How does a helical binder grip a site made almost entirely of polar and charged loops? The P/Homo B domain of Streptomyces griseus aminopeptidase S poses this problem: there is little greasy surface to bury, and polar contacts must compete with water. The structures and binding effects described here, however plausible, are computed rather than measured.

Target sequence: GEPPTGEGVFSNTTDVAIPDAGAAVTSSVAVTGRTGNAPAALQVGVDIKHTYRGDLVVDLLAPDGTAYRLKNSSSGDSADNVIATYTVNASSEVANGSWKLRVQDIARQDTGYIDSWKLTF

Starting binder, 93 residues: GEFLKRLKEFHKRFEETEDDEELDKEFADFMKKNVGIDLEKLVAMPDKEGAKVKKELMAEMKAQVKEGSEEAEAVSLMKAGWKIYFMRIDARQ

Predicted complex (target, then binder):
């Protein structure tokens, strides 16, 4: 059989800098080899390095551009980094295509980058 | 301690109002007097320079405290208060 890891897992490990209090950035994951729609419990794993995670607004974008909010900003949340797995009901979305993680830093003085992220079908 | 208590009181007051110039000034004065951090000067700096100053100061303070201590909690609250102060000033522009 196939190796026990990586099947149904699609990731991007290229660092993408997040402009401080600036424009949103995206990181893309190409999903191929699936049939039909994404699952109701699509797992979105993120690893975002940052000096103030409360500055960050994080969305998942489906191939048709529909946004699913993963994390709102929170001014009192001074912890570093967003290292988390989110569950998204993406069952209305075609699975194959370019999915994007969109991250925006909305407040001055702290910086970071998208380290990696992944989709697990 | 008394320093941590004061920080917690400021954060409670920040949660109660988003537009209170007197509160913002009180916090800036508190930080300048007790920590030597001049938030009024820092908020007026160009973003690149201010971000570097904040990063260096936070790293220095974090290196001097043990994780999970009351001192570490105070550093976290100062970091949050700094962010909240900047956001409140920026929103008033």
């Amino acid at each position: 059989g196939e190796p026990p890891t990586g099947e149904g897992v699609f990731s991007n490990t290229t660092d993408v800098a997040i402009p401080d209090a600036g424009a949103a950035v995206t990181s893309s994951v190409a999903v191929t080899g699936r049939t039909g729609n994404a699952p109701a419990a699509l797992q979105v794993g993120v690893d975002i390095k940052h000096t103030y995670r409360g500055d960050l607004v994080v969305d998942l974008l489906a191939p048709d551009g529909t946004a699913y909010r993963l994390k709102n900003s929170s001014s009192g949340d001074s912890a570093d980094n967003v290292i988390a797995t989110y569950t998204v009901n993406a069952s209305s979305e075609v699975a194959n295509g370019s999915w994007k993680l969109r991250v925006q830093d909305i407040a001055r003085q702290d910086t970071g980058y998208i380290d990696s992220w992944k989709l697990t079908f | 301690g008394e320093f941590l208590k004061r920080l917690k009181e400021f954060h409670k007051r920040f949660e109660e109002t988003e537009d209170d110039e007197e509160l913002d000034k009180e916090f800036a004065d508190f930080m300048k007097k007790n920590v030597g951090i001049d938030l009024e000067k820092l908020v007026a700096m160009p973003d690149k320079e201010g971000a570097k100053v904040k990063k260096e100061l936070m790293a220095e303070m974090k290196a001097q405290v043990k994780e999970g201590s009351e001192e570490a909690e105070a550093v976290s609250l100062m970091k949050a208060g700094w962010k909240i102060y900047f956001m409140r000033i920026d929103a008033r522009q």

Q: Is it worth mutating the binder with D to T at position 47, K to R at position 55 and M to R at position 87?

A: Probably not; predicted binding falls sharply. In the starting binder, helix 4 carries D47, salt-bridged to target R108, and K55, which has no lasting contact. M87 in helix 5 rests against target S75 and A107. The mutant cannot be placed reliably, so contacts cannot explain the fall. The starting design stays.

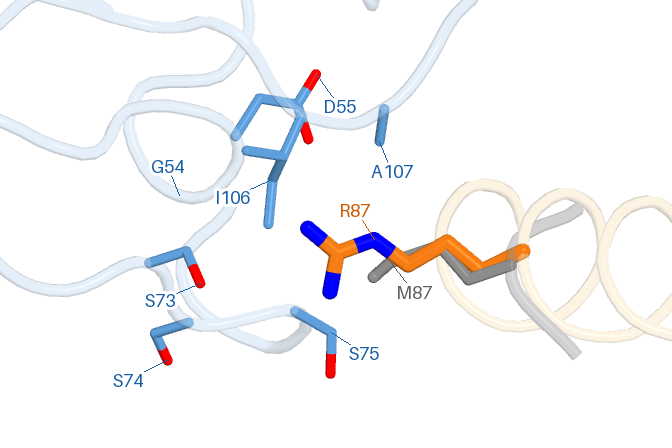
M to R at position 87 near target S75 and A107, with the old side chain gray, the new orange and target residues blue. These views use one predicted model apiece and draw its polar contacts as dashes; the text counts only contacts that most of the models share.

Q: Should I worry that K to A at position 48 and F to L at position 86 might wreck binding?

A: No, they are predicted to enhance it greatly, and both are kept. Position 48 in helix 4 has no lasting contact either way. In helix 5, leucine lies against target R108 and Q109, as phenylalanine does. Binder L42 gains a backbone hydrogen bond to target Q109 and binder K55 meets target T51, although binder K54 leaves Q109 and binder D47 nears the like-charged target D20. The smaller leucine may let the binder settle differently, but neither mutation is tested alone.

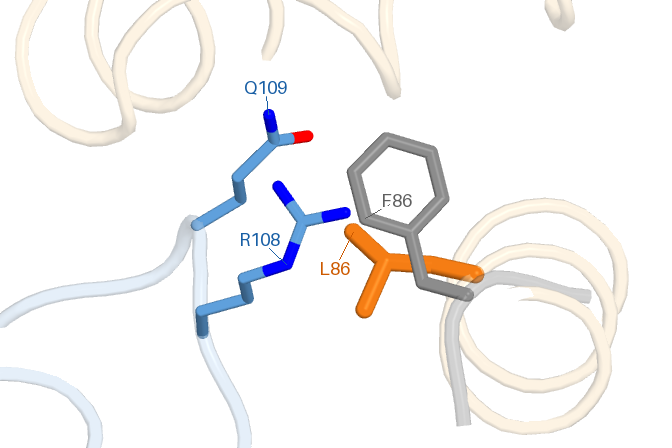
F to L at position 86 beside target R108 and Q109.

Q: Do K to R at position 79 and K to Y at position 83 disrupt association with the target?

A: Yes, modelled association is severely disrupted, and both are dropped. These helix 5 lysines flank target Y52. K79 pairs with target D80 and hydrogen-bonds to the target backbone at T51 and S78; K83 pairs with target D55 and D110 and bonds to the backbone of R108. The mutant has no dependable bound structure. Tyrosine removes a charge and arginine spreads one over a broader group, so either could upset this network.

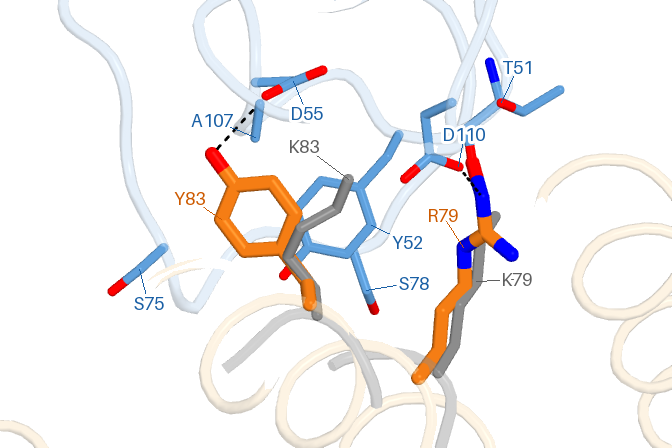
K to R at position 79 and K to Y at position 83 around target Y52, D55 and D110.

Q: Do D to E at position 47, A to N at position 51 and W to Y at position 82 compromise recognition?

A: Yes, predicted recognition suffers badly, and none is kept. E47 loses the salt bridge to target R108 while staying near the negative D20. N51 in helix 4 hydrogen-bonds to target D20 and the D110 backbone, and Y82 in helix 5 to target Q109. Binder L42 loses its backbone bond, however, so the new bonds may come at the cost of the existing fit.

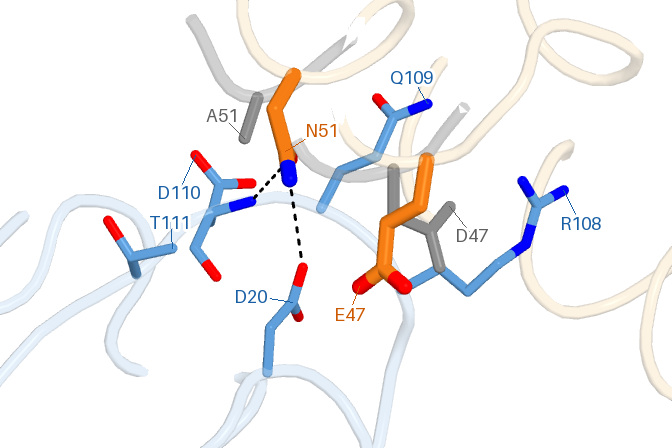
A to N at position 51 and D to E at position 47 near target D20, R108 and D110.

Q: Are A to Q at position 51 and K to Q at position 79 worth making?

A: Probably not; binding is predicted to fall, so both are discarded. Q51 adds a hydrogen bond to target D20 and contact with T111. Q79 still touches target Y52 and S78 but gives up the D80 salt bridge and the S78 backbone bond. The lost charge is a plausible cause, though Q51 may contribute.

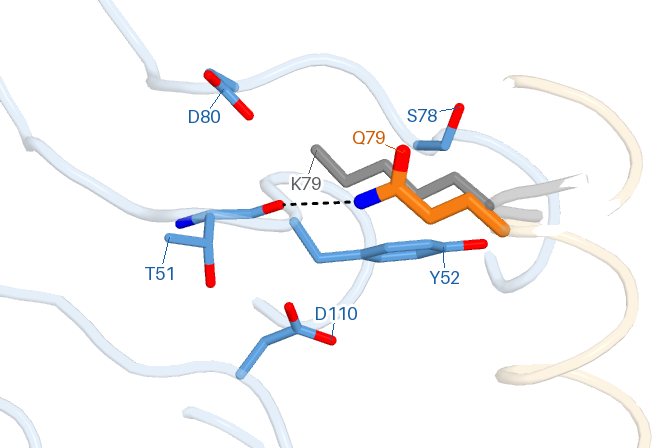
K to Q at position 79 with target T51, Y52, S78 and D80.

Q: Should I fear for binding with M to D at position 45, K to Q at position 79 and A to I at position 80?

A: Yes, predicted binding is much worse, and the set is dropped. Beforehand, the binder's loop residue M45 grazes target R108 and Q109, and A80 in helix 5 sits against target G76. No trustworthy complex emerges, so crowding by isoleucine and the missing lysine charge are only possible explanations.

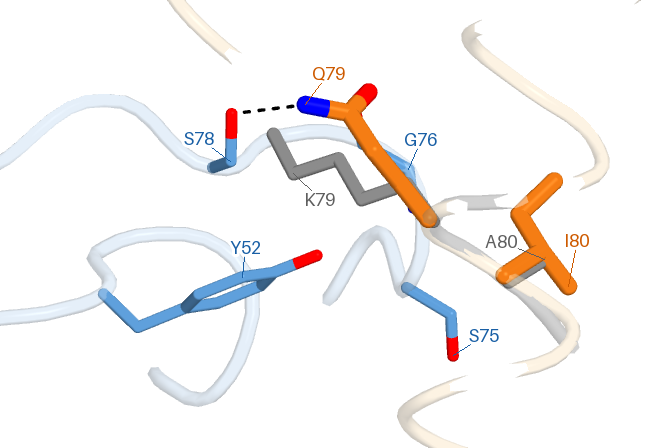
K to Q at position 79 and A to I at position 80 near target Y52 and G76, with the old binder laid onto the new pose.

Q: Do D to T at position 47 and M to R at position 87 disrupt association?

A: No, computed association is promoted, making this the best design so far. T47 stays against target R108, giving up a salt bridge but removing the negative charge near target D20. R87 lies on target S75 and A107 like methionine, and binder W82 gains a hydrogen bond to target Q109. Less repulsion may help, though the credit cannot be divided. Both mutations also appear in the first mutant, so their context seems to matter.

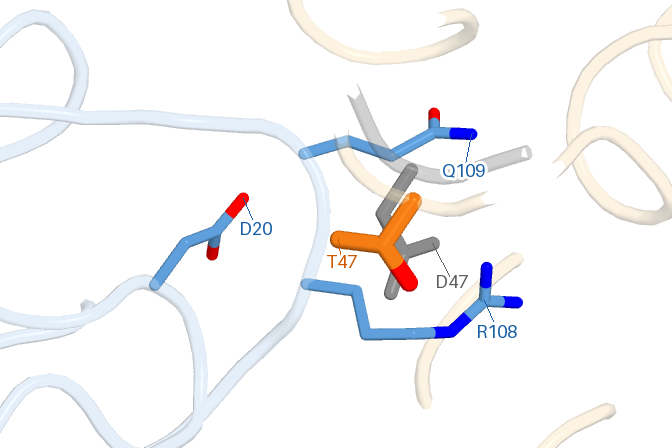
D to T at position 47 with target D20, R108 and Q109.

Q: Do K to R at position 55 and E to A at position 56 compromise recognition?

A: No, predicted recognition is about the same, and neither is adopted. In helix 4, R55 only brushes target T51 and T111, where lysine rests on T51, and position 56 makes no lasting contact. Binder S76 also loses its backbone bond to target S78, apparently at little net cost.

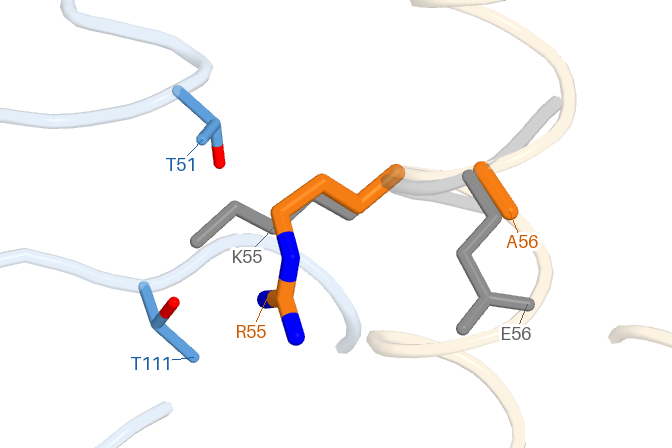
K to R at position 55 and E to A at position 56, with target T51 and T111.

Q: Would E to P at position 18, M to L at position 61 and W to Y at position 82 be worthwhile?

A: Probably; a slight gain in binding is predicted, and all three carry forward. Positions 18, in a loop, and 61, in helix 4, have no persistent target contact. Y82 keeps tryptophan's hydrogen bond to target Q109 and also nestles against it. That may explain the gain, but effects on the binder's own fold cannot be excluded.

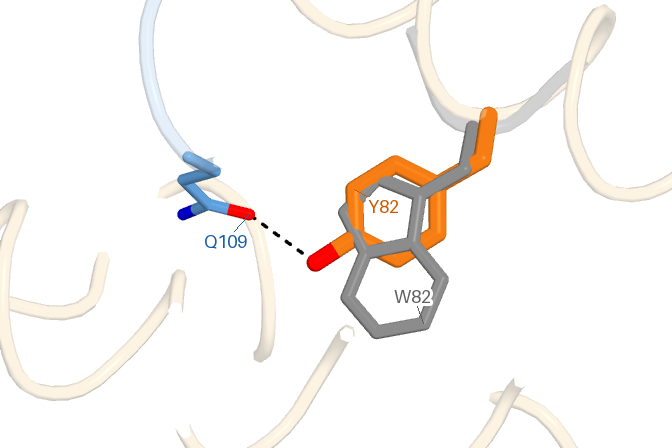
W to Y at position 82 beside target Q109.

Q: Should I worry about A to W at position 80 and L to H at position 86?

A: Yes, binding is predicted to worsen greatly, so neither stays. Tryptophan adds bulk where alanine meets target G76, and histidine puts a polar ring where leucine meets target R108 and Q109. Either might fit poorly, but the modelled complex is too uncertain to tell.

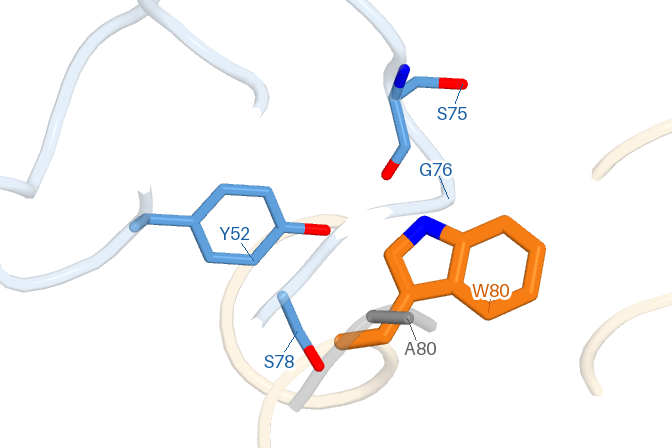
A to W at position 80 near target S75, G76 and S78.

Q: Do A to D at position 51 and K to Q at position 79 disrupt association?

A: Yes, predicted association is far weaker, and both are dropped. D51 bonds to the backbone of target D110 but brings like charges together. Q79 retains only contact with target S78, and binder L42 and K54 lose contacts with target Q109. Adding an acid while removing a base probably suits this acidic patch poorly.

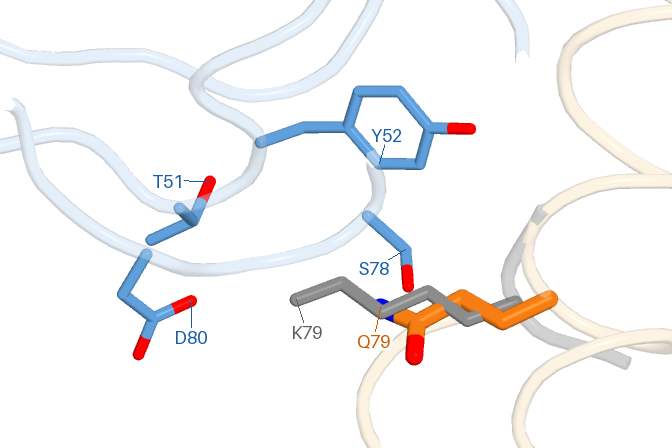
K to Q at position 79 near target Y52, S78 and D80.

Q: Do K to Q at position 55, A to H at position 80 and K to H at position 83 compromise recognition?

A: Yes, modelled recognition is heavily compromised, and the best design so far stands. Q55 still touches target T51, and H80 adds a bond to the target's S75 backbone. H83, shorter and mostly neutral, hydrogen-bonds to target D55 but loses the salt bridges to D55 and D110. That loss probably matters, as may the bulk at position 80.

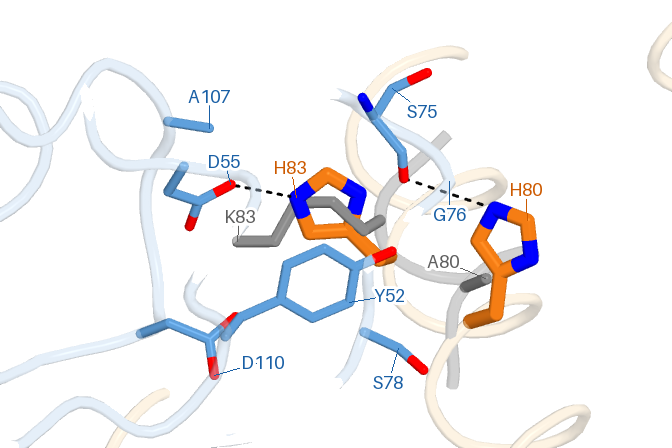
K to H at position 83 and A to H at position 80 with target D55, S75, G76 and D110.

Q: Is it worth trying M to E at position 45 and A to H at position 51?

A: Probably not; a large fall in binding is expected, and neither is kept. E45 makes a backbone hydrogen bond with target R108, and H51 bonds to the target's D110 backbone. Yet binder L42 loses its bond to target Q109, and binder K54 no longer lies against Q109 and D110. The larger residue at 51 may displace these neighbours.

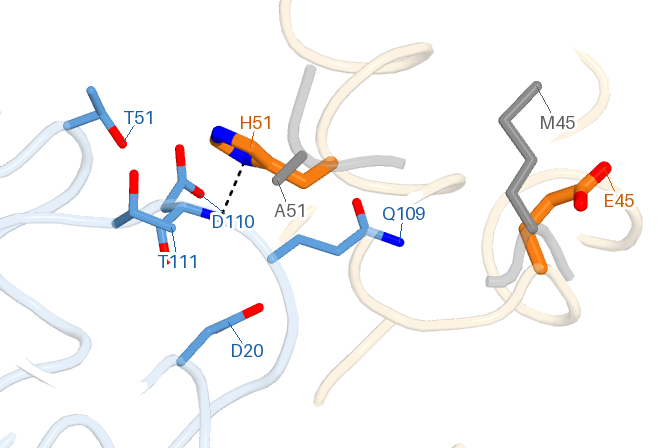
A to H at position 51 and M to E at position 45, with target Q109 and D110.

Q: Need I worry about A to L at position 80 and Y to T at position 82?

A: Yes, predicted binding drops steeply, and both are discarded. The short T82 loses hold of target Q109. L80 touches target G76 and S78, while binder S76 loses its bond to S78 and binder K79 leaves target Y52, suggesting that helix 5 shifts. A new salt bridge between binder R87 and target D55 evidently does not compensate.

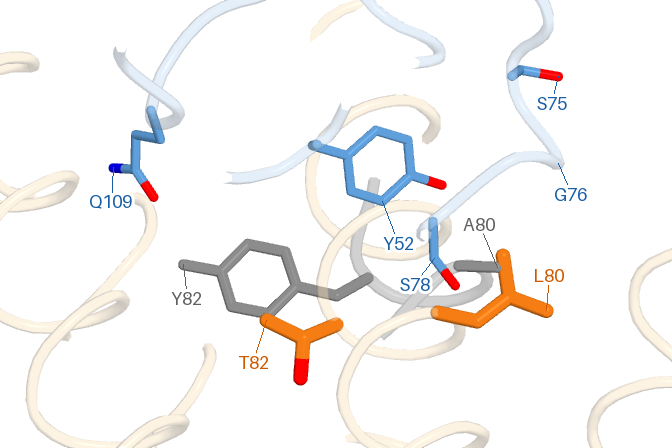
A to L at position 80 and Y to T at position 82 with target G76, S78 and Q109.

Q: Which design is best overall?

A: It combines E to P at position 18, D to T at 47, K to A at 48, M to L at 61, W to Y at 82, F to L at 86 and M to R at 87. Its interface is confidently modelled, and its predicted binding is far better than the starting design's.

Final sequence: GEFLKRLKEFHKRFEETPDDEELDKEFADFMKKNVGIDLEKLVAMPTAEGAKVKKELMAELKAQVKEGSEEAEAVSLMKAGYKIYLRRIDARQ

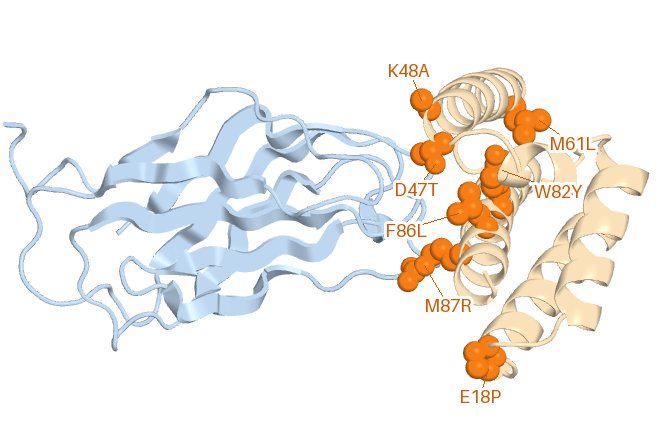
The final complex, with the target pale blue, the binder pale orange and changed side chains as orange spheres.

Q: What does this target want from a binder?

A: The predictions favor lysines at binder positions 79 and 83, meeting target D80, D55 and D110 around Y52, with binder K54 also pairing with D110. They favor surrounding target R108 and Q109 with backbone bonds from binder L42 and V43, a neutral T47, a hydrogen-bonding aromatic at 82, a compact hydrophobic L86 and an acidic D90. Binder I84 and R87 cover target S75.

They also favor alanine at binder positions 51 and 80: every larger replacement belongs to a mutant with poorer predicted binding, even when it adds hydrogen bonds. Because the mutations come in groups, these preferences are inferences, but they argue against bulk at those two positions, acids near target D20 or D110, and replacing either central lysine.